Interviewer: The target is a DUF4440 domain-containing protein from Actinomycetes, with this sequence: MTGKDAMDLVDAERHLHAAQRCGDLDALDALLHPRVVGAGPDGALFTKADDLDTYRSGSLRILRLEEEAVTVRDEGKTGVTDLIATVEAIHDGTETVARLRYTRLWVHQDSRWRVIAATYAPR

The starting minibinder is: MSDEEFKNEREREAFERAEKLFLDFIREFNRSHPGSPDSDDSFEAFQERLDRVLKEINELFNS

This is the structural model for those sequences.
Amino acid sequence: MTGKDAMDLVDAERHLHAAQRCGDLDALDALLHPRVVGAGPDGALFTKADDLDTYRSGSLRILRLEEEAVTVRDEGKTGVTDLIATVEAIHDGTETVARLRYTRLWVHQDSRWRVIAATYAPR
Amino acid sequence: MSDEEFKNEREREAFERAEKLFLDFIREFNRSHPGSPDSDDSFEAFQERLDRVLKEINELFNS
């Protein structure tokens, strides 16, 4: 274990956001566990394939993502990132601006952090 | 039988239970706090309970 592990989770979260802003499918694929489960505001579940398809198809395109508060908890083998962000996006051709809370559960395996559960909700 | 997503059955079980605990927590918290979830009181309560849930989740990976 190096003294960089806590910064690694912060860096992983930042990398995830950059990948979302750019629609970087390779980066998203690397940061999401194959069995990741996501939940939207109404509790509807979605898979990694579902999430990647929104970027691949262009149905979701992030224009801006501005973080307002970020909390990172690194427990060593697992961690949580919890943040509030203002997101400007084009969704199904409609430009929207929303204030969202994202909460993600990460695991550290094979010297990398990957998301295994994710939620988002309006604020 | 190949288990390429997980190293062994124990890891798979830890992963699945961790996901369930996390998502159940979010669902229960939202049901218990139906007002604005970003109020100062609601935020502090969420963080306090999240801390307890995360410790439970991390223990699933500690053996």

Designer: All structures and binding outcomes here come from prediction, not measurement.

Interviewer: What happens with F22G, P37S and L54F in the binder?

Designer: The mutant is predicted to be strongly deleterious, and cannot be placed reliably on the target. In the starting design, our incumbent, F22 of helix 1 lies against target T103, R104, L105 and A117, while L54 of helix 2 covers target R73, E75, G79 and V80. Loop residue P37 meets target R123. Glycine removes a large hydrophobic surface and favors helices poorly, but any of the mutations could contribute.

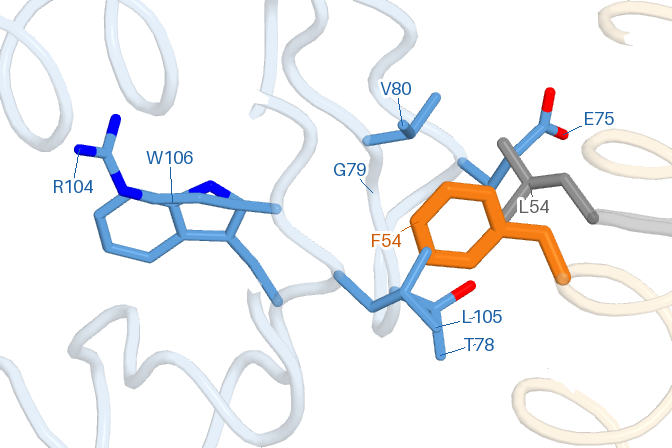
L54F is shown near target E75, G79, V80 and L105, with the old side chain gray, the new one orange and target residues blue. Throughout, dashed lines are the polar contacts of just the one model drawn; the text follows the consensus of the predictions, so the two can differ.

Interviewer: How about E5D, E16Q and E19H?

Designer: Together they are predicted to be neutral, so the incumbent stays. In the N-terminal loop, D5 keeps the salt bridge E5 makes to target R35. On helix 1, Q16 gives up its bridge to that arginine, and H19 trades contact with target V37 and I116 for a hydrogen bond to the I116 backbone. Gains and losses may cancel.

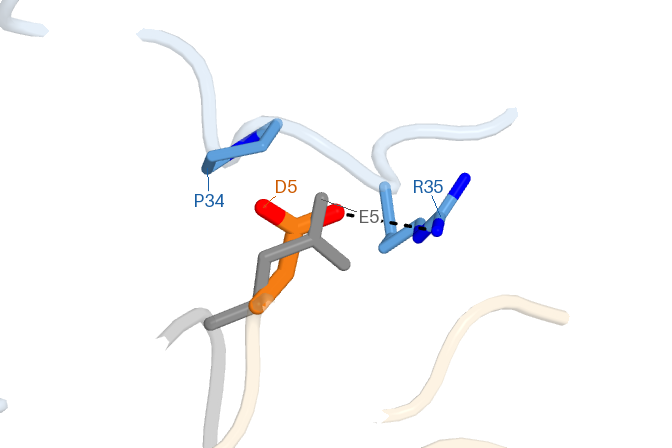
E5D is shown beside target P34 and R35.

Interviewer: And L23N with F46Q?

Designer: They are predicted to destabilize the complex greatly, leaving its arrangement uncertain. Binder L23 normally touches target V37, and F46 rests against target R101. Both become polar amides, so lost hydrophobic contact on the two helices is a plausible cause.

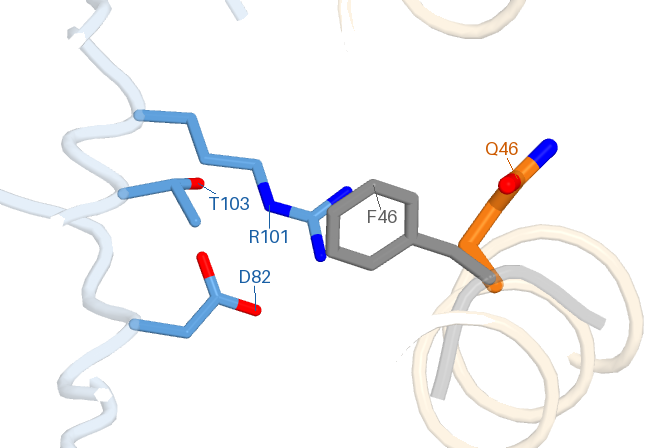
F46Q appears with target D82, R101 and T103.

Interviewer: What do A18M and D51Y do?

Designer: The modelled interaction gets much weaker, with no dependable binding geometry. Binder A18 only grazes target L105 and I116, while D51 forms a salt bridge with target R73. Tyrosine cannot supply that charge, and methionine may be too large for the alanine's space.

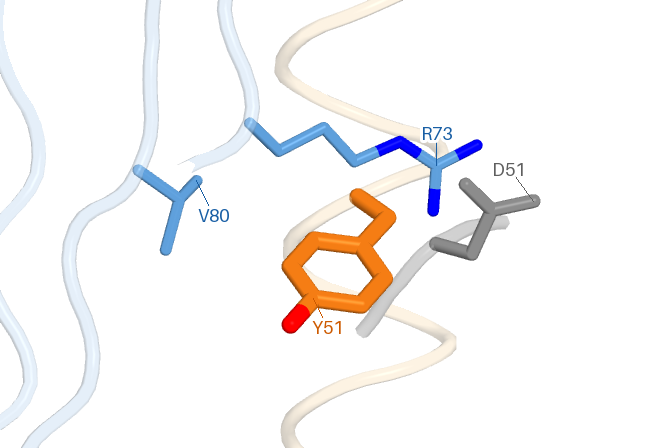
D51Y is drawn next to target R73 and V80.

Interviewer: Suppose we make E16L, N58F and F61M.

Designer: That ranks far lower, and the prediction settles on no clear placement. Besides the E16 bridge to target R35, it disturbs the end of helix 2. There N58 hydrogen-bonds to target T78 and the E75 backbone, and F61 lies against target K77, T78 and V107. Phenylalanine cannot replace the asparagine's side-chain hydrogen bonds, which may explain part of the drop.

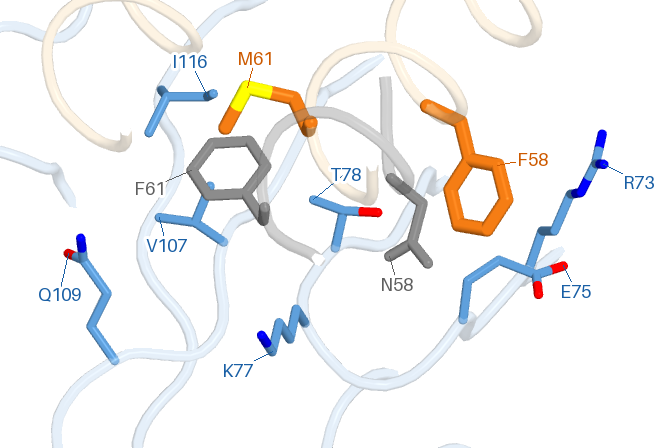
N58F and F61M are shown among target E75, K77, T78 and V107.

Interviewer: What about F43V and F61A?

Designer: A large destabilization is predicted, without a trustworthy structure of the complex. Binder F43 leans on target R101, and F61 covers the patch around target V107. Shrinking both rings probably removes useful contact at either end of helix 2.

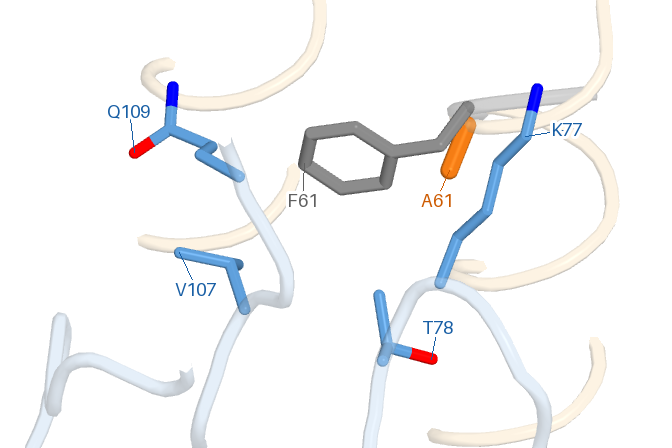
F61A appears beside target K77, T78, V107 and Q109.

Interviewer: How do E11L and A18W fare?

Designer: They are predicted to be highly deleterious, and the binder's position becomes uncertain. Leucine cannot make the hydrogen bond from binder E11 to target Q109. Both bulky replacements for A18 accompany steep drops, suggesting limited room there, though neither is tested alone.

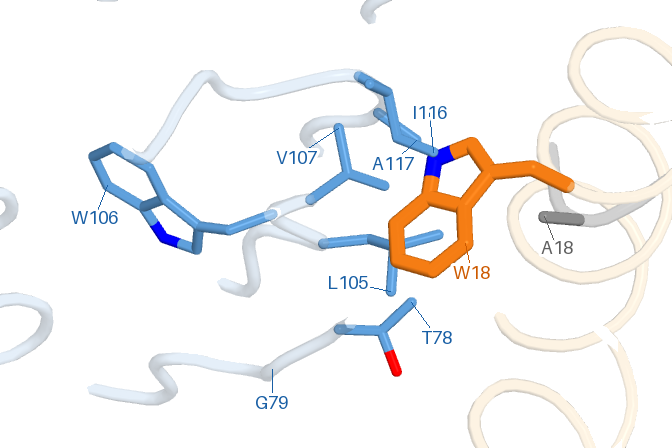
A18W, laid onto the earlier design's pose, is shown near target L105, V107 and I116.

Interviewer: Take E11K, L54I and N58L together.

Designer: The mutant ranks much lower, again lacking a reliable placement. It reverses the charge facing target Q109, puts a beta-branched side chain by target G79 and V80, and removes the amide that bonds to target T78. I can't separate those effects.

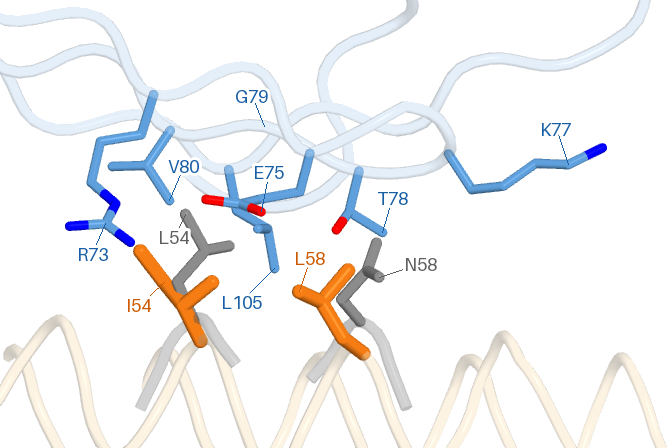
L54I and N58L are drawn with target R73, E75, T78, G79 and V80.

Interviewer: And E11N, D51Q and L54N?

Designer: The modelled interaction gets weaker, so the starting design remains the incumbent. Binder N11 no longer holds target Q109, and Q51 exchanges the salt bridge to target R73 for a hydrogen bond to target E75. N54 adds hydrogen bonds to target T78 and the R73 backbone, but the binder's E5 and F6 lose contacts. The new bonds apparently don't cover the losses.

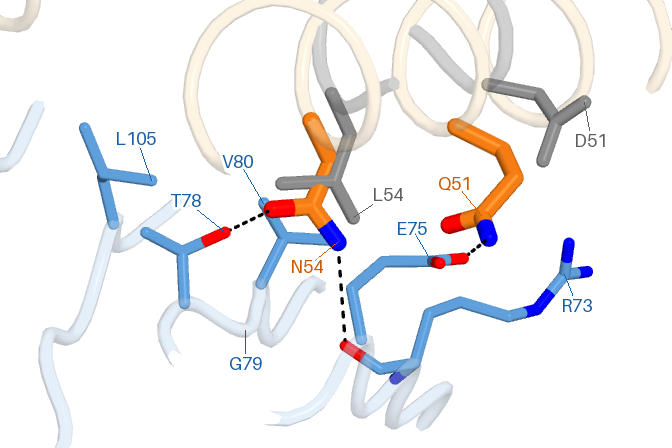
L54N and D51Q are shown by target R73, E75, T78 and V80.

Interviewer: What comes of M1F with E5D?

Designer: The pair is predicted to be beneficial, and this mutant becomes the incumbent. Binder position 1 has no lasting target contact before or after, and D5 keeps the glutamate's contacts with target P34 and R35. Elsewhere, salt bridges appear from binder D3 to target R35 and from binder D38 to target R123. Those may help, but the mutated residues' own contacts don't explain the gain.

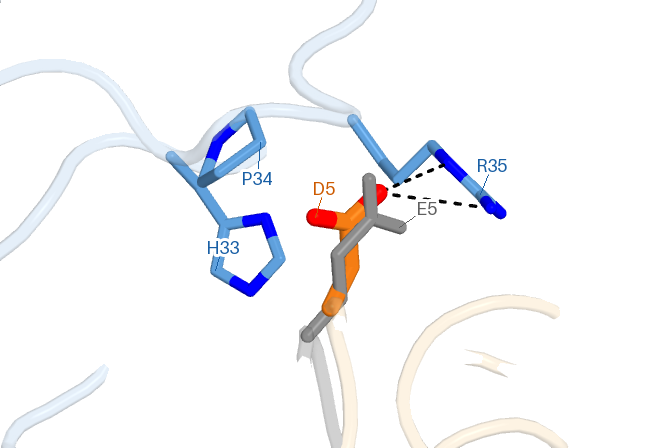
E5D is drawn with target H33, P34 and R35.

Interviewer: On that background, what do F15W and L23M give?

Designer: They are predicted to destabilize the complex severely, leaving no credible arrangement. Binder F15 sits against target H33, R35 and I116, and L23 against target V37. Both replacements remain hydrophobic, so size and shape seem to matter along helix 1.

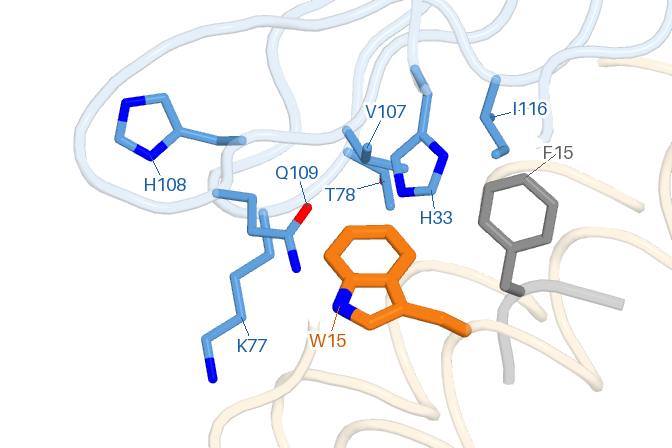
F15W appears among target H33, V107, Q109 and I116.

Interviewer: How about F43E and L54H?

Designer: The modelled interaction gets much stronger, and both mutations enter the incumbent. Binder F43 has only marginal contacts by now, whereas E43 forms salt bridges with target R101 and R123, despite the nearby negative charge of target D82. H54 keeps the leucine's contacts and adds hydrogen bonds to the side chain and backbone of target T78. Histidine may suit this site by combining a flat surface with polar atoms. N54 also bonds to T78 in a lower-ranking mutant, so that bond alone guarantees nothing.

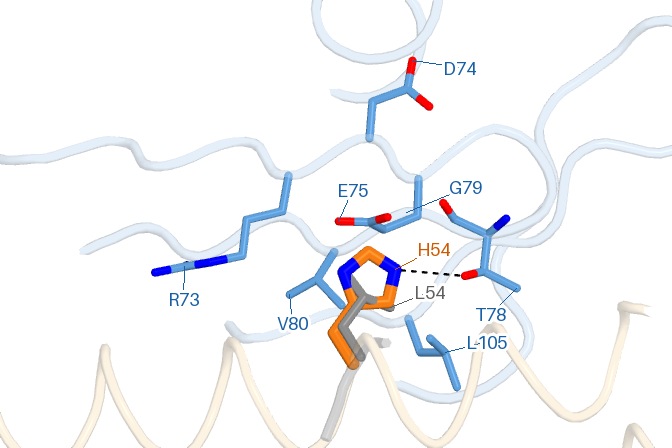
L54H is shown against target R73, E75, T78, G79 and V80.

Interviewer: What follows from F15Y and F22I?

Designer: This mutant ranks far below the incumbent. Binder Y15 gains a hydrogen bond to target H33 but leaves target Q109. I22 retains target L105 and A117 and picks up I116, while losing T103 and R104. The binder shifts, and its D5 parts from target R35. Isoleucine perhaps cannot span the strand surface as phenylalanine does.

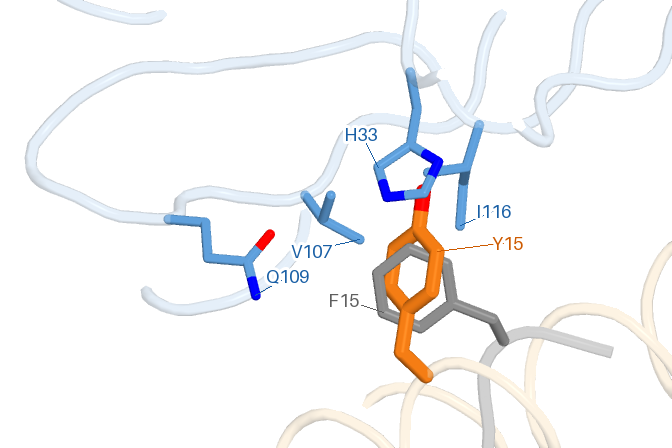
F15Y is drawn beside target H33, V107, Q109 and I116.

Interviewer: And E43D with F46Q?

Designer: The combination is predicted to be strongly deleterious. The shorter D43 keeps the bridge to target R123 but not to R101. Q46 hydrogen-bonds to target R101 in place of the ring's contact, and neighboring binder Q47 loses its bonds to target R73 and D82. Reach at 43 and a ring at 46 may both matter.

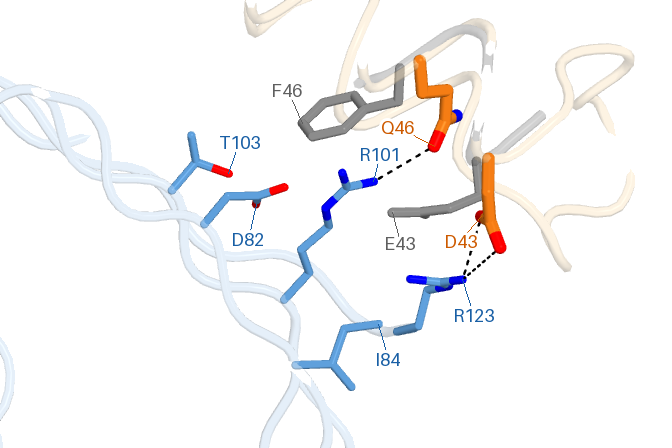
E43D and F46Q appear with target D82, R101, T103 and R123.

Interviewer: What about F6Y and F22R?

Designer: The modelled interaction gets far weaker. Binder Y6 loses the phenylalanine's hold on target H33 and R35. R22 leaves the patch around target L105 and bonds to the backbone of target R35, bringing positive charges together. The binder moves, and its D3 and D5 lose contacts with that arginine. Every replacement of F22 accompanies a large drop, although always with other mutations.

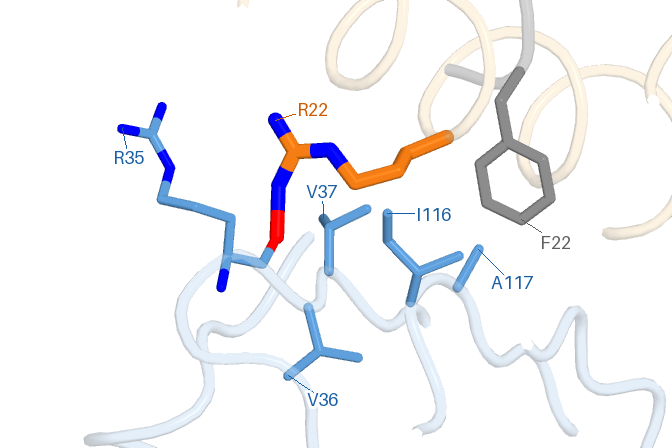
F22R is shown near target R35, V37 and I116, with the old binder laid onto the new pose.

Interviewer: Consider D3S, F6I and E43K.

Designer: They are predicted to destabilize the complex. Binder S3 and I6 make no sustained target contact, and D5 also lets go of target R35. K43 replaces the bridges to target R101 and R123 with a positive charge near R123. Repulsion and a released N-terminal loop could both contribute.

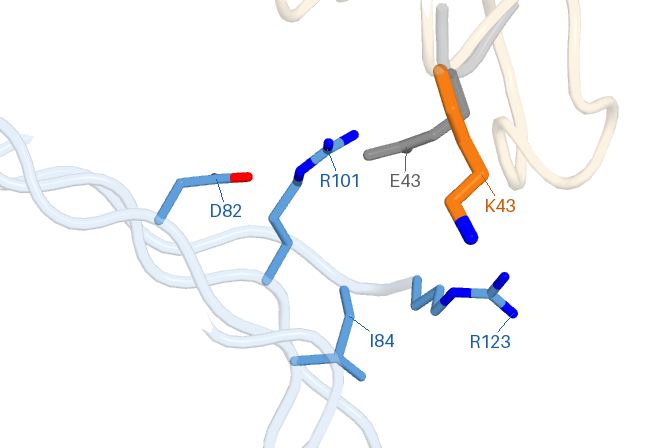
E43K is drawn by target D82, R101 and R123.

Interviewer: How do E19Q, D38L and F46Y turn out?

Designer: The mutant ranks higher and replaces the incumbent. Binder Q19 trades contact with target V37 for hydrogen bonds to the backbone of target R35 and I116, as an amide can both donate and accept. Y46 keeps the ring against target R101 and adds a hydrogen bond to target T103. Binder R27 also gains contacts with target A39 and G43. L38 touches target R123 without the former salt bridge, and E43 loses its bridge there too. The new hydrogen bonds may outweigh those losses, but no mutation is isolated.

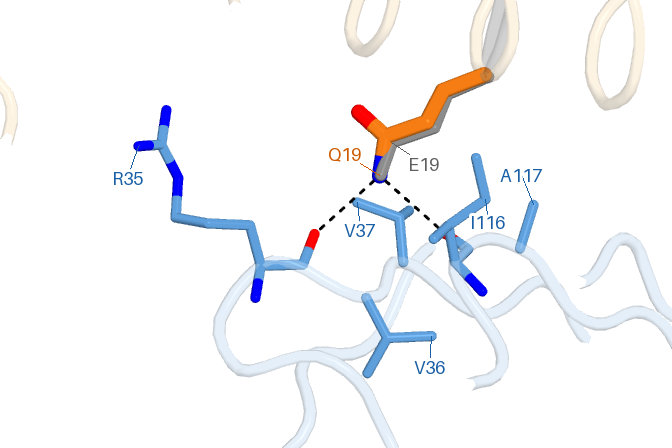
E19Q appears beside target R35, V37 and I116.

Interviewer: Which design is best overall?

Designer: That one, which ranks far above the start and has a confidently predicted interface. It carries M1F, E5D, E19Q, D38L, F43E, F46Y and L54H: FSDEDFKNEREREAFERAQKLFLDFIREFNRSHPGSPLSDDSEEAYQERLDRVHKEINELFNS

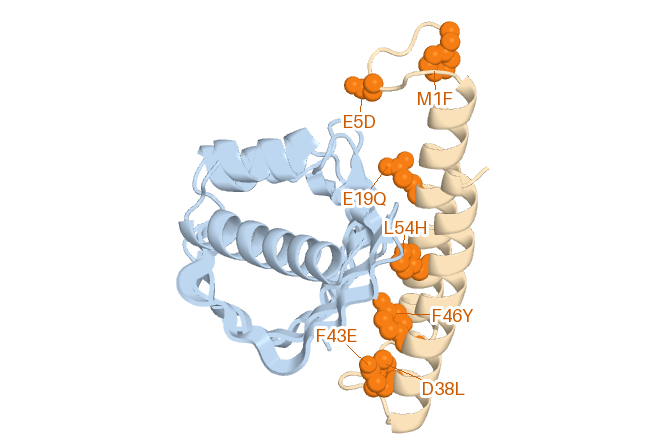
The whole final complex shows the target in pale blue, the binder in pale orange and side chains differing from the start as orange spheres.

Interviewer: So what does this target want from a binder?

Designer: The predictions favor hydrophobic side chains across its strands: binder F22 over target T103, L105 and A117, F15 by target I116, L23 by target V37, and F61 by target V107. Around these, they favor acids facing target arginines: D3 and D5 for R35, E43 for R101, and D51 for R73. They also favor well-placed hydrogen bonds, from Q19 to the target backbone, Y46 to target T103, and H54 and N58 to target T78.

The predictions argue against bulk at binder position 18, replacing F15, F22 or F61, losing the ring at 46, a positive charge at 43, and a nonpolar residue at 58. Since every mutant combines mutations, each of these preferences is an inference.